The target is DUF2019 domain-containing protein.

Target sequence: MNPRIKEIWMESLKKIETAYRKFEEAAIKHAEATETGNYTQANKSYQVIAKSARYLKETNSIKQLSKLLDSESVGVRIWAATYLLPIFERNAMQILQSIASGNNIHSLTAKMTIDEWEKGTLIL

Starting binder sequence: QKISPEALAAQERFLRVYFGLGDEEEEDEEEEAEELSEELARLLPSPEALLLFKAVAIQFKYWSSAAQDGSKEEKEELIRRIIRIYVEHLQ

Backbone model:
């Protein structure tokens, strides 16, 4: 393999891993912000989530979010499932429905996400 | 729980600021939103009612094309829908 090509390939893989980890970290912070009504922090966390997801989509790597569907963090499960709806709808919907069956603030978030997806008004 | 007319008006003002319908620049919008959040904390019947309202607002800001790219009219309709959903959940 050409050393220059190998270097470019390794840099791309590192950027994909960085985007994946930033997505995960920001999803955790977004859930914490939602739990405390910190809309300013929720906005900042969303920008990181969206930027990271856009990079993963552009590099054809969005499916890596599947590994986050069993995260200990409800925020990570919601955000990963949401972005996977277009390509892994059944698996993503199962996660959202499981969260929606609860009785907490994130259950409402999941119910509203499901409703918007089914109506076709959820824009990702 | 019963939401006063003043609380409903404050909620509408908060959502207008949060969705960028105010006459303010973005930095001024965050400051105004924080002042309105403090007003809502005084007007709403409980901390839980405030948290629920903010969670609904947060959810719709990034999932609705109206919130992101909508006209003034589309954002105003979204605001009415959010307030209706919120009030119905409290009743």
């Amino acid at each position: 393999m050409n050393p220059r090509i190998k270097e470019i390939w390794m840099e791309s893989l590192k950027k994909i891993e960085t985007a994946y980890r930033k997505f995960e970290e920001a999803a955790i912070k977004h859930a914490e912000a939602t739990e405390t009504g910190n809309y300013t922090q929720a906005n900042k966390s969303y920008q990181v989530i969206a930027k990271s997801a856009r990079y993963l989509k552009e590099t054809n790597s969005i499916k890596q979010l599947s590994k986050l569907l069993d995260s200990e963090s409800v925020g990570v499960r919601i955000w990963a499932a949401t972005y996977l709806l277009p390509i892994f709808e059944r698996n993503a919907m199962q996660i959202l429905q499981s969260i929606a069956s609860g009785n907490n603030i994130h259950s409402l978030t999941a119910k509203m996400t499901i409703d918007e997806w089914e109506k076709g008004t959820l824009i990702l | 729980q019963k939401i006063s007319p003043e609380a409903l008006a404050a909620q509408e003002r908060f959502l207008r600021v949060y969705f960028g319908l105010g006459d303010e620049e973005e930095e001024d919008e965050e400051e105004e939103a924080e002042e309105l959040s403090e007003e809502l904390a005084r007007l709403l019947p409980s901390p839980e009612a405030l948290l629920l309202f903010k969670a609904v607002a947060i959810q719709f800001k990034y999932w609705s094309s109206a919130a992101q790219d909508g006209s003034k009219e589309e954002k105003e309709e979204l605001i009415r829908r959010i307030i209706r959903i919120y009030v119905e959940h409290l009743q």

Every structure and outcome here is a computed prediction, not a measurement.

What happens when we mutate the binder's alanine 33 to glutamate and lysine 54 to glutamate?

Prediction: Computed binding goes down, so the starting binder remains the parent sequence. There, Lys54 hydrogen bonds to the backbone of target Gly37 and rests against target Tyr39, which Ala33 only grazes. The mutant cannot be placed reliably, leaving the cause unclear.

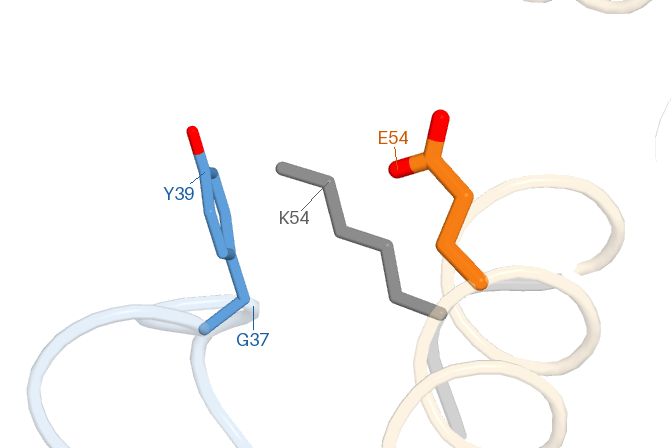
Lysine 54 to glutamate, with the old side chain in gray, the new one in orange, and target Gly37 and Tyr39 in blue. These views use one predicted model apiece and draw its polar contacts as dashes; the description keeps to bonds found in a majority of the models.

What if lysine 54 to glutamate comes with glutamine 59 to serine?

Prediction: The pair is predicted to be harmless, and the parent sequence stays. Glu54 keeps only its packing against target Gly37. Ser59 gives up target Met112 and moves its hydrogen bond from target Thr113 to Thr109. A new bond from binder Ser65 to the backbone of target Thr121 may help offset the losses.

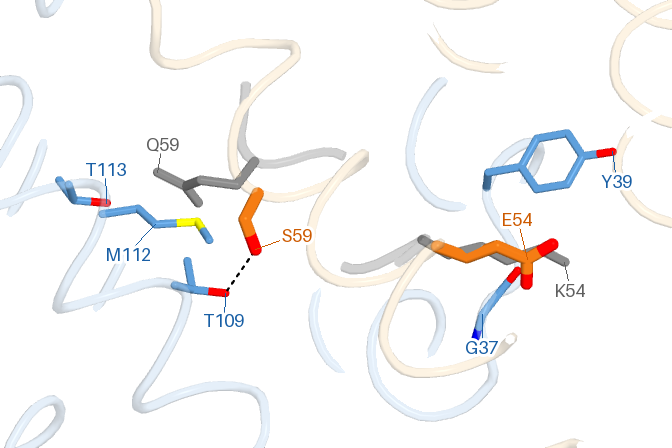
Glutamine 59 to serine and lysine 54 to glutamate, with target Gly37, Tyr39, Thr109, Met112 and Thr113.

How does the binder respond to phenylalanine 60 to histidine and lysine 61 to leucine?

Prediction: These mutations are predicted to destabilize the complex and are dropped. Phe60 lies against target Met112 and Glu116, while Lys61 has no lasting target contact. The mutant's position is too uncertain to show which change matters.

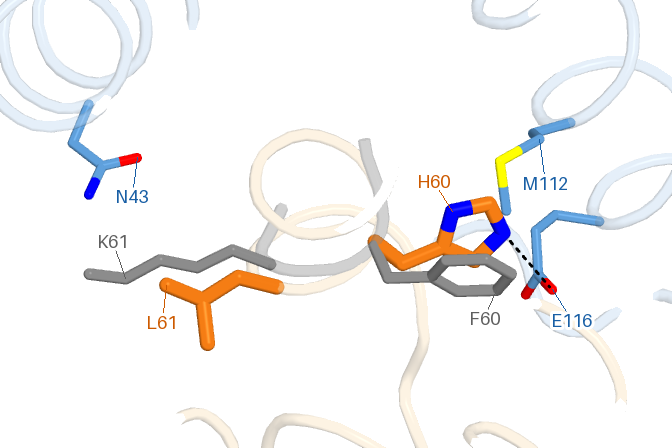
Phenylalanine 60 to histidine and lysine 61 to leucine, with target Asn43, Met112 and Glu116.

What about serine 37 to asparagine with tyrosine 62 to arginine?

Prediction: Computed binding is about level, and neither is kept. Position 37 loses only a glancing contact with target Tyr39. Arg62 stays against target Tyr46, reaches target Trp79, and hydrogen bonds to target Thr82 instead of Asn43. These gains may balance packing lost elsewhere on target Leu108 and Met112.

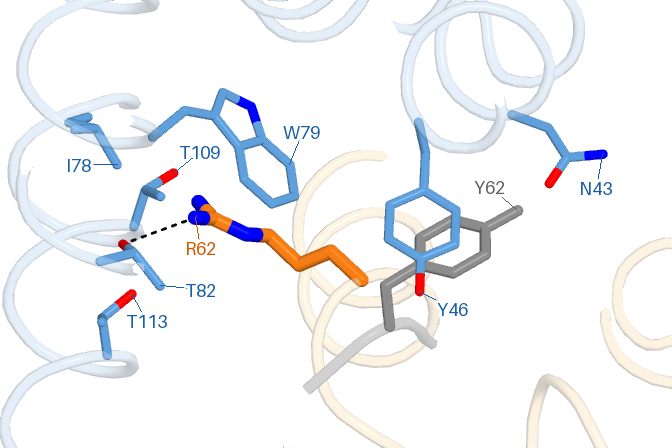
Tyrosine 62 to arginine, with target Asn43, Tyr46, Trp79 and Thr82.

What comes of glutamine 59 to threonine and phenylalanine 60 to tyrosine?

Prediction: Predicted affinity hardly moves, so the parent sequence stands. Like serine, Thr59 hydrogen bonds to target Thr109 in place of Thr113, suggesting that either partner will do. Tyr60 keeps target Met112 but leaves target Glu116.

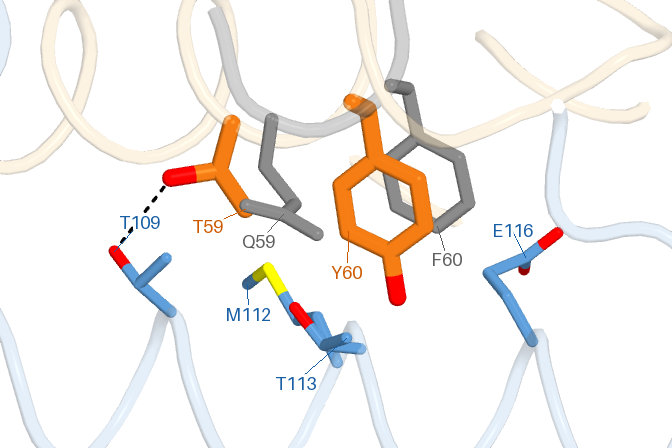
Glutamine 59 to threonine and phenylalanine 60 to tyrosine, with target Thr109, Met112, Thr113 and Glu116.

On the binder's second helix, what do alanine 33 to arginine and glutamate 34 to arginine do?

Prediction: They are predicted to be neutral and are not retained. Glu34's hydrogen bonds to target Tyr39 disappear, and neither arginine settles on the target. Those bonds seem dispensable here.

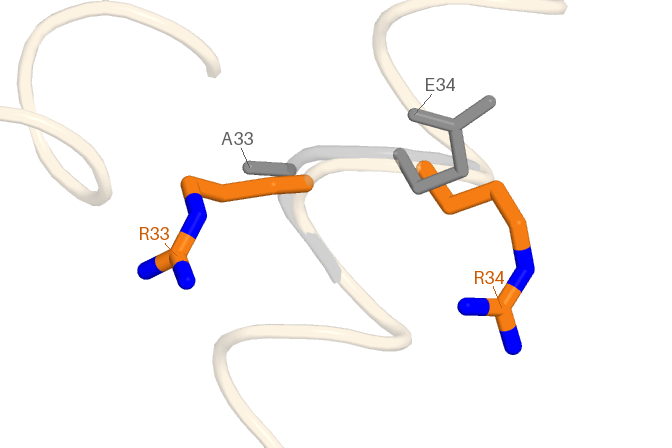
Glutamate 34 to arginine and alanine 33 to arginine, with the old binder overlaid on the new pose and no target residue near enough to draw.

What happens with tyrosine 62 to histidine and histidine 89 to phenylalanine?

Prediction: The pair is predicted to strengthen binding greatly, and both join the parent sequence. His62, on the third helix, keeps tyrosine's contacts with target Asn43 and Tyr46, adds a hydrogen bond to target His30, and nestles against target Ala42 and Trp79. Its smaller ring, with two nitrogens available for hydrogen bonding, may fit this partly polar site better. Neighboring binder Trp63 gains contacts too.

His89 touched target Leu108, whereas Phe89 has no consistent partner in this model. The contacts point toward His62, but the trial does not separate the two mutations.

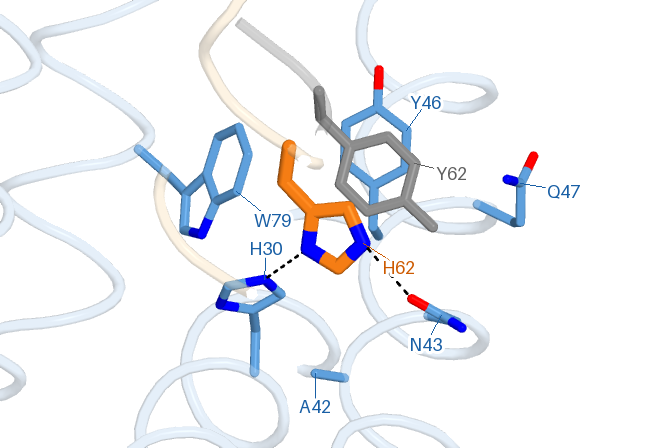
Tyrosine 62 to histidine, with target His30, Ala42, Asn43, Tyr46 and Trp79.

What if we combine histidine 62 to tyrosine with tryptophan 63 to proline?

Prediction: Predicted affinity is far lower, and both are rejected. Tyr62 lacks histidine's hydrogen bonds to target His30 and Asn43. Pro63 preserves packing on target Leu122 and a backbone bond to target Ile123, but sheds tryptophan's other contacts, including target Trp79 and Thr82. Proline may also strain the helix.

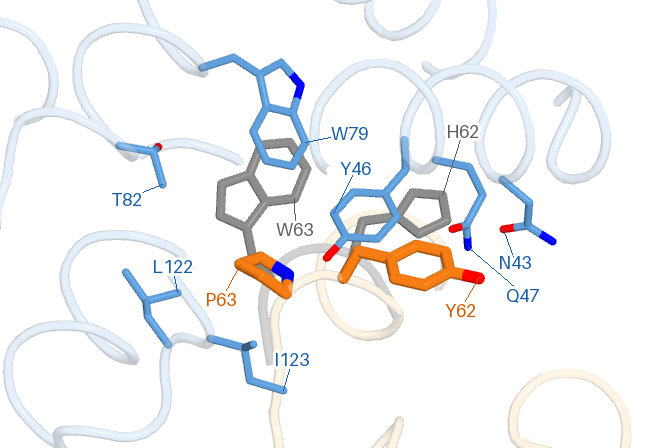
Tryptophan 63 to proline and histidine 62 to tyrosine, with target Asn43, Tyr46, Trp79, Thr82, Leu122 and Ile123.

How do alanine 33 to leucine and serine 65 to lysine fare?

Prediction: Computed binding goes up, and both are carried forward. Leu33 sits against target Tyr39, as alanine did. Lys65 keeps the backbone pairing with target Thr121, hydrogen bonds to the backbone of target Gly120, and lies along target Thr121, Leu122 and Ile123. Its long side chain plausibly covers this loop better, though leucine may also contribute.

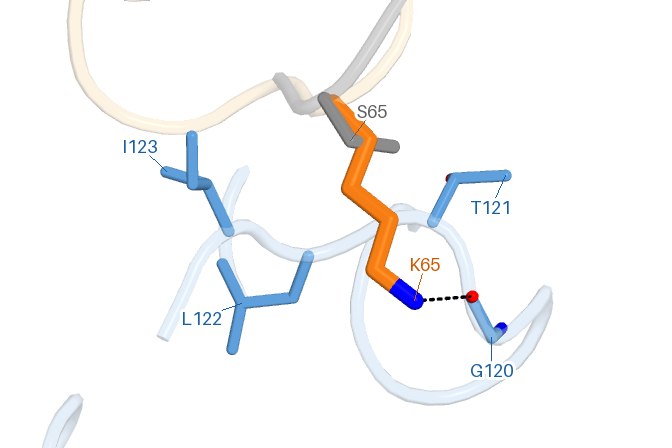
Serine 65 to lysine, with target Gly120, Thr121, Leu122 and Ile123.

What about lysine 54 to methionine and phenylalanine 60 to methionine?

Prediction: They are predicted to weaken binding sharply and are discarded. Met54 holds on to target Gly37 but loses target Tyr39, while Met60 keeps target Met112 and adds target Glu116. Other contacts shift in both directions, and none readily explains so large a drop.

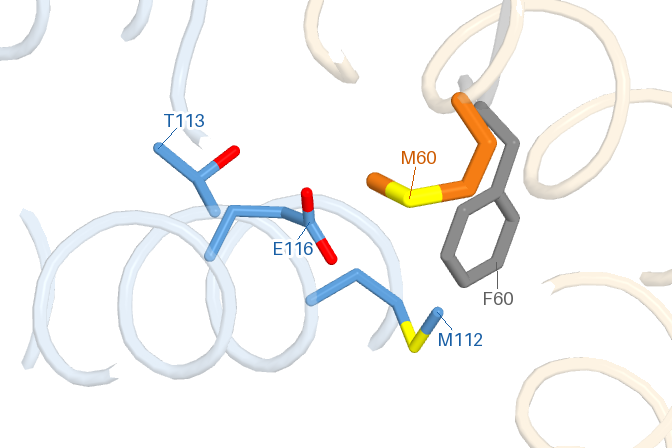
Phenylalanine 60 to methionine, with target Met112, Thr113 and Glu116.

What follows from phenylalanine 60 to alanine and tryptophan 63 to threonine?

Prediction: The pair is predicted to stabilize the complex and enters the parent sequence. Ala60 still reaches target Met112. Thr63 gives up many of tryptophan's contacts but retains target Trp79, Leu122 and the backbone bond to Ile123. Meanwhile, binder Leu52 and Val56 settle against target Leu108. Removing two bulky rings may let the third helix seat better along its length.

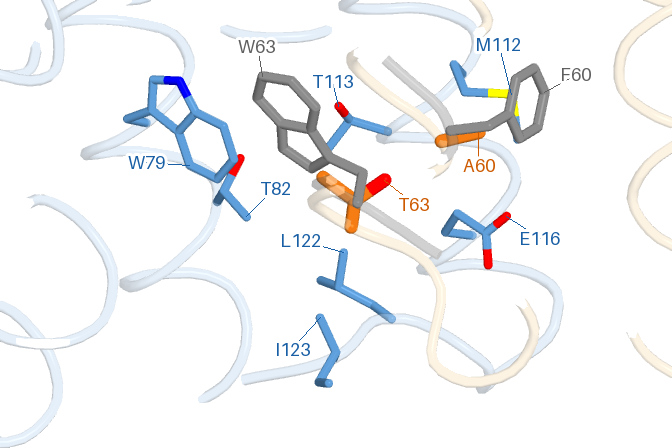
Tryptophan 63 to threonine and phenylalanine 60 to alanine, with target Trp79, Met112, Leu122 and Ile123.

How does the complex respond to leucine 52 to tryptophan and serine 64 to lysine?

Prediction: The mutations are predicted to be harmful, so the parent sequence stays. Trp52 adds target Asn104 to leucine's contacts, and Lys64 replaces serine's hydrogen bond to target Glu116 with a salt bridge. However, binder Gln59, Ala60 and Thr63 lose contacts with target Thr113, Met112 and Trp79, respectively. The added bulk may nudge the helix out of place.

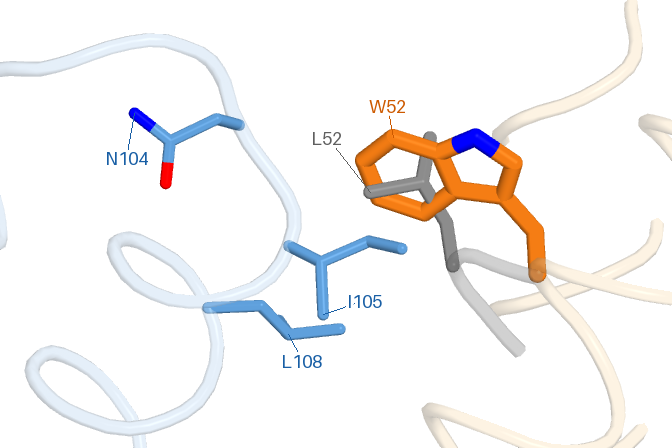
Leucine 52 to tryptophan, with target Asn104, Ile105 and Leu108.

What do tyrosine 18 to tryptophan and glutamine 68 to histidine do?

Prediction: Predicted affinity is similar, and neither is adopted. Trp18 loses the hydrogen bond to target Asn43, and His68 the one to target Tyr46. Preserved packing may be enough, since Trp18 still meets target Tyr39 and His68 still meets target Tyr46 and Ile123.

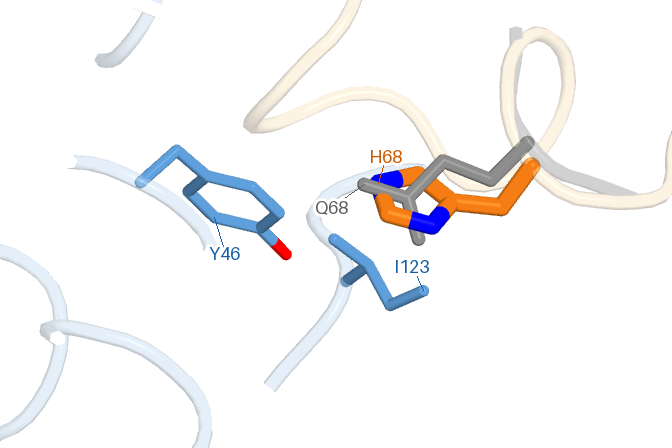
Glutamine 68 to histidine, with target Tyr46 and Ile123.

What if we pair serine 37 to glutamate with lysine 54 to leucine?

Prediction: Computed binding holds steady, and the parent sequence is unchanged. Glu37 gains a hydrogen bond to target Tyr39 as binder Glu34 loses its own. Leu54 covers target Gly37 and Tyr39 as lysine did, suggesting that a positive charge is not essential there.

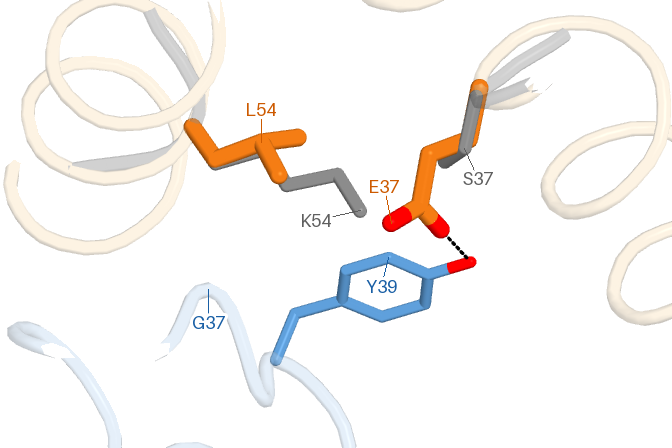
Lysine 54 to leucine and serine 37 to glutamate, with target Gly37 and Tyr39.

What comes of alanine 60 to phenylalanine and histidine 62 to isoleucine?

Prediction: Computed binding goes down steeply, and both are dropped. Ile62 still touches target Tyr46 and Trp79, but its hydrocarbon side chain cannot hydrogen bond to target His30 or Asn43. Phe60 adds contact with target Glu116 while restoring bulk beside target Met112. Lost polar bonds and renewed crowding could both matter.

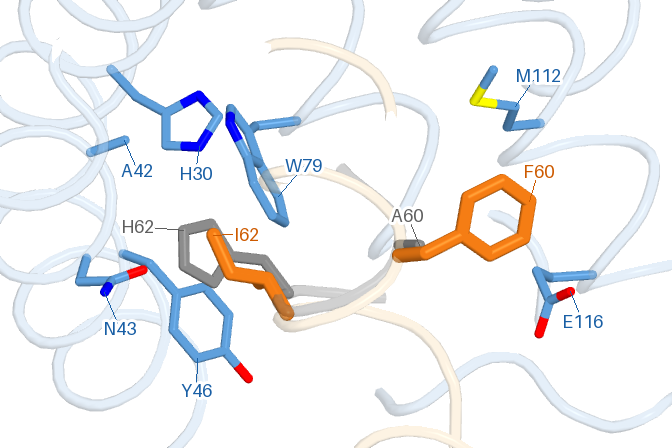
Histidine 62 to isoleucine and alanine 60 to phenylalanine, with target His30, Asn43, Tyr46, Trp79, Met112 and Glu116.

How do tyrosine 18 to tryptophan and serine 64 to lysine behave together?

Prediction: Predicted affinity is lower, so neither is kept. Trp18 touches target Tyr39 and Asn43 without tyrosine's hydrogen bond. Lys64 again forms a salt bridge with target Glu116, while binder Leu52 and Val56 come away from target Leu108. Both trials containing Lys64 lose ground, which casts suspicion on it without isolating it.

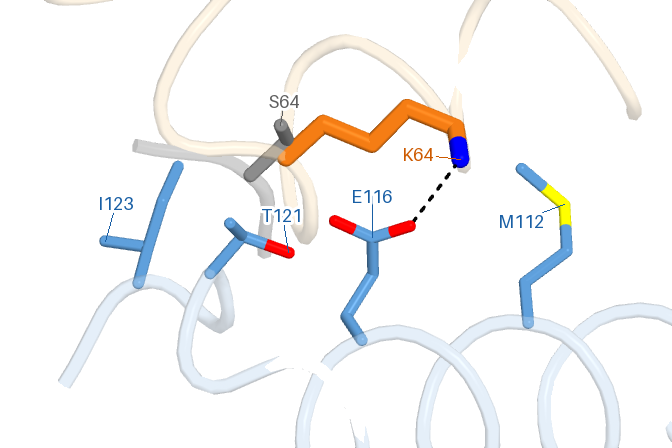
Serine 64 to lysine, with target Met112, Glu116, Thr121 and Ile123.

What about lysine 54 to leucine with glutamine 68 to alanine?

Prediction: The pair is predicted to be harmless, and the parent sequence stands. Leu54 keeps target Gly37 but loses target Tyr39. Ala68 lets go of target Tyr46 and only brushes target Ile123. A new bond from the backbone of binder His62 to target Tyr46 may compensate.

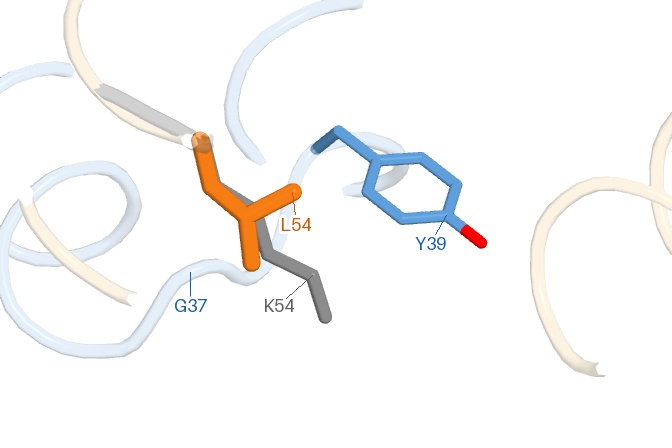
Lysine 54 to leucine, with target Gly37 and Tyr39.

The best variant in the series carries Leu33, Ala60, His62, Thr63, Lys65 and Phe89. Its interface is confidently modelled, and its predicted binding is far stronger than the starting binder's.

Final binder sequence: QKISPEALAAQERFLRVYFGLGDEEEEDEEEELEELSEELARLLPSPEALLLFKAVAIQAKHTSKAAQDGSKEEKEELIRRIIRIYVEFLQ

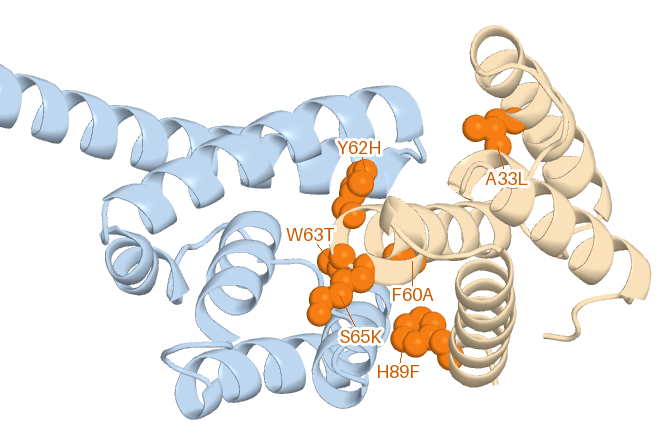
The final complex, with the target in pale blue, the binder in pale orange, and side chains that differ from the start as orange spheres.

So what does this target want? The predictions favor a closely seated third helix, with histidine at binder position 62 to link target His30 and Asn43 beside target Tyr46 and Trp79. They favor small residues together at 60 and 63, a hydrogen bonding side chain at 59, and aliphatic ones at 52 and 56 against target Leu108.

Around that helix, the preferred binder pairs Lys65, along the target loop from Gly120 to Ile123, with Leu33 on target Tyr39. In the final model, binder Phe89 also rests on the target patch around Leu108, and binder Arg81 forms salt bridges with target Asp115 and Glu116. Binder positions 34, 37 and 68 appear tolerant.

The predictions disfavor combinations that replace His62, put proline at 63, add lysine at 64 alongside tryptophan at 18 or 52, or place methionine at both 54 and 60. Glutamates at both 33 and 54, and His60 with Leu61, also fare poorly. Because the mutations come in pairs, these preferences are firmer for combinations than for single residues.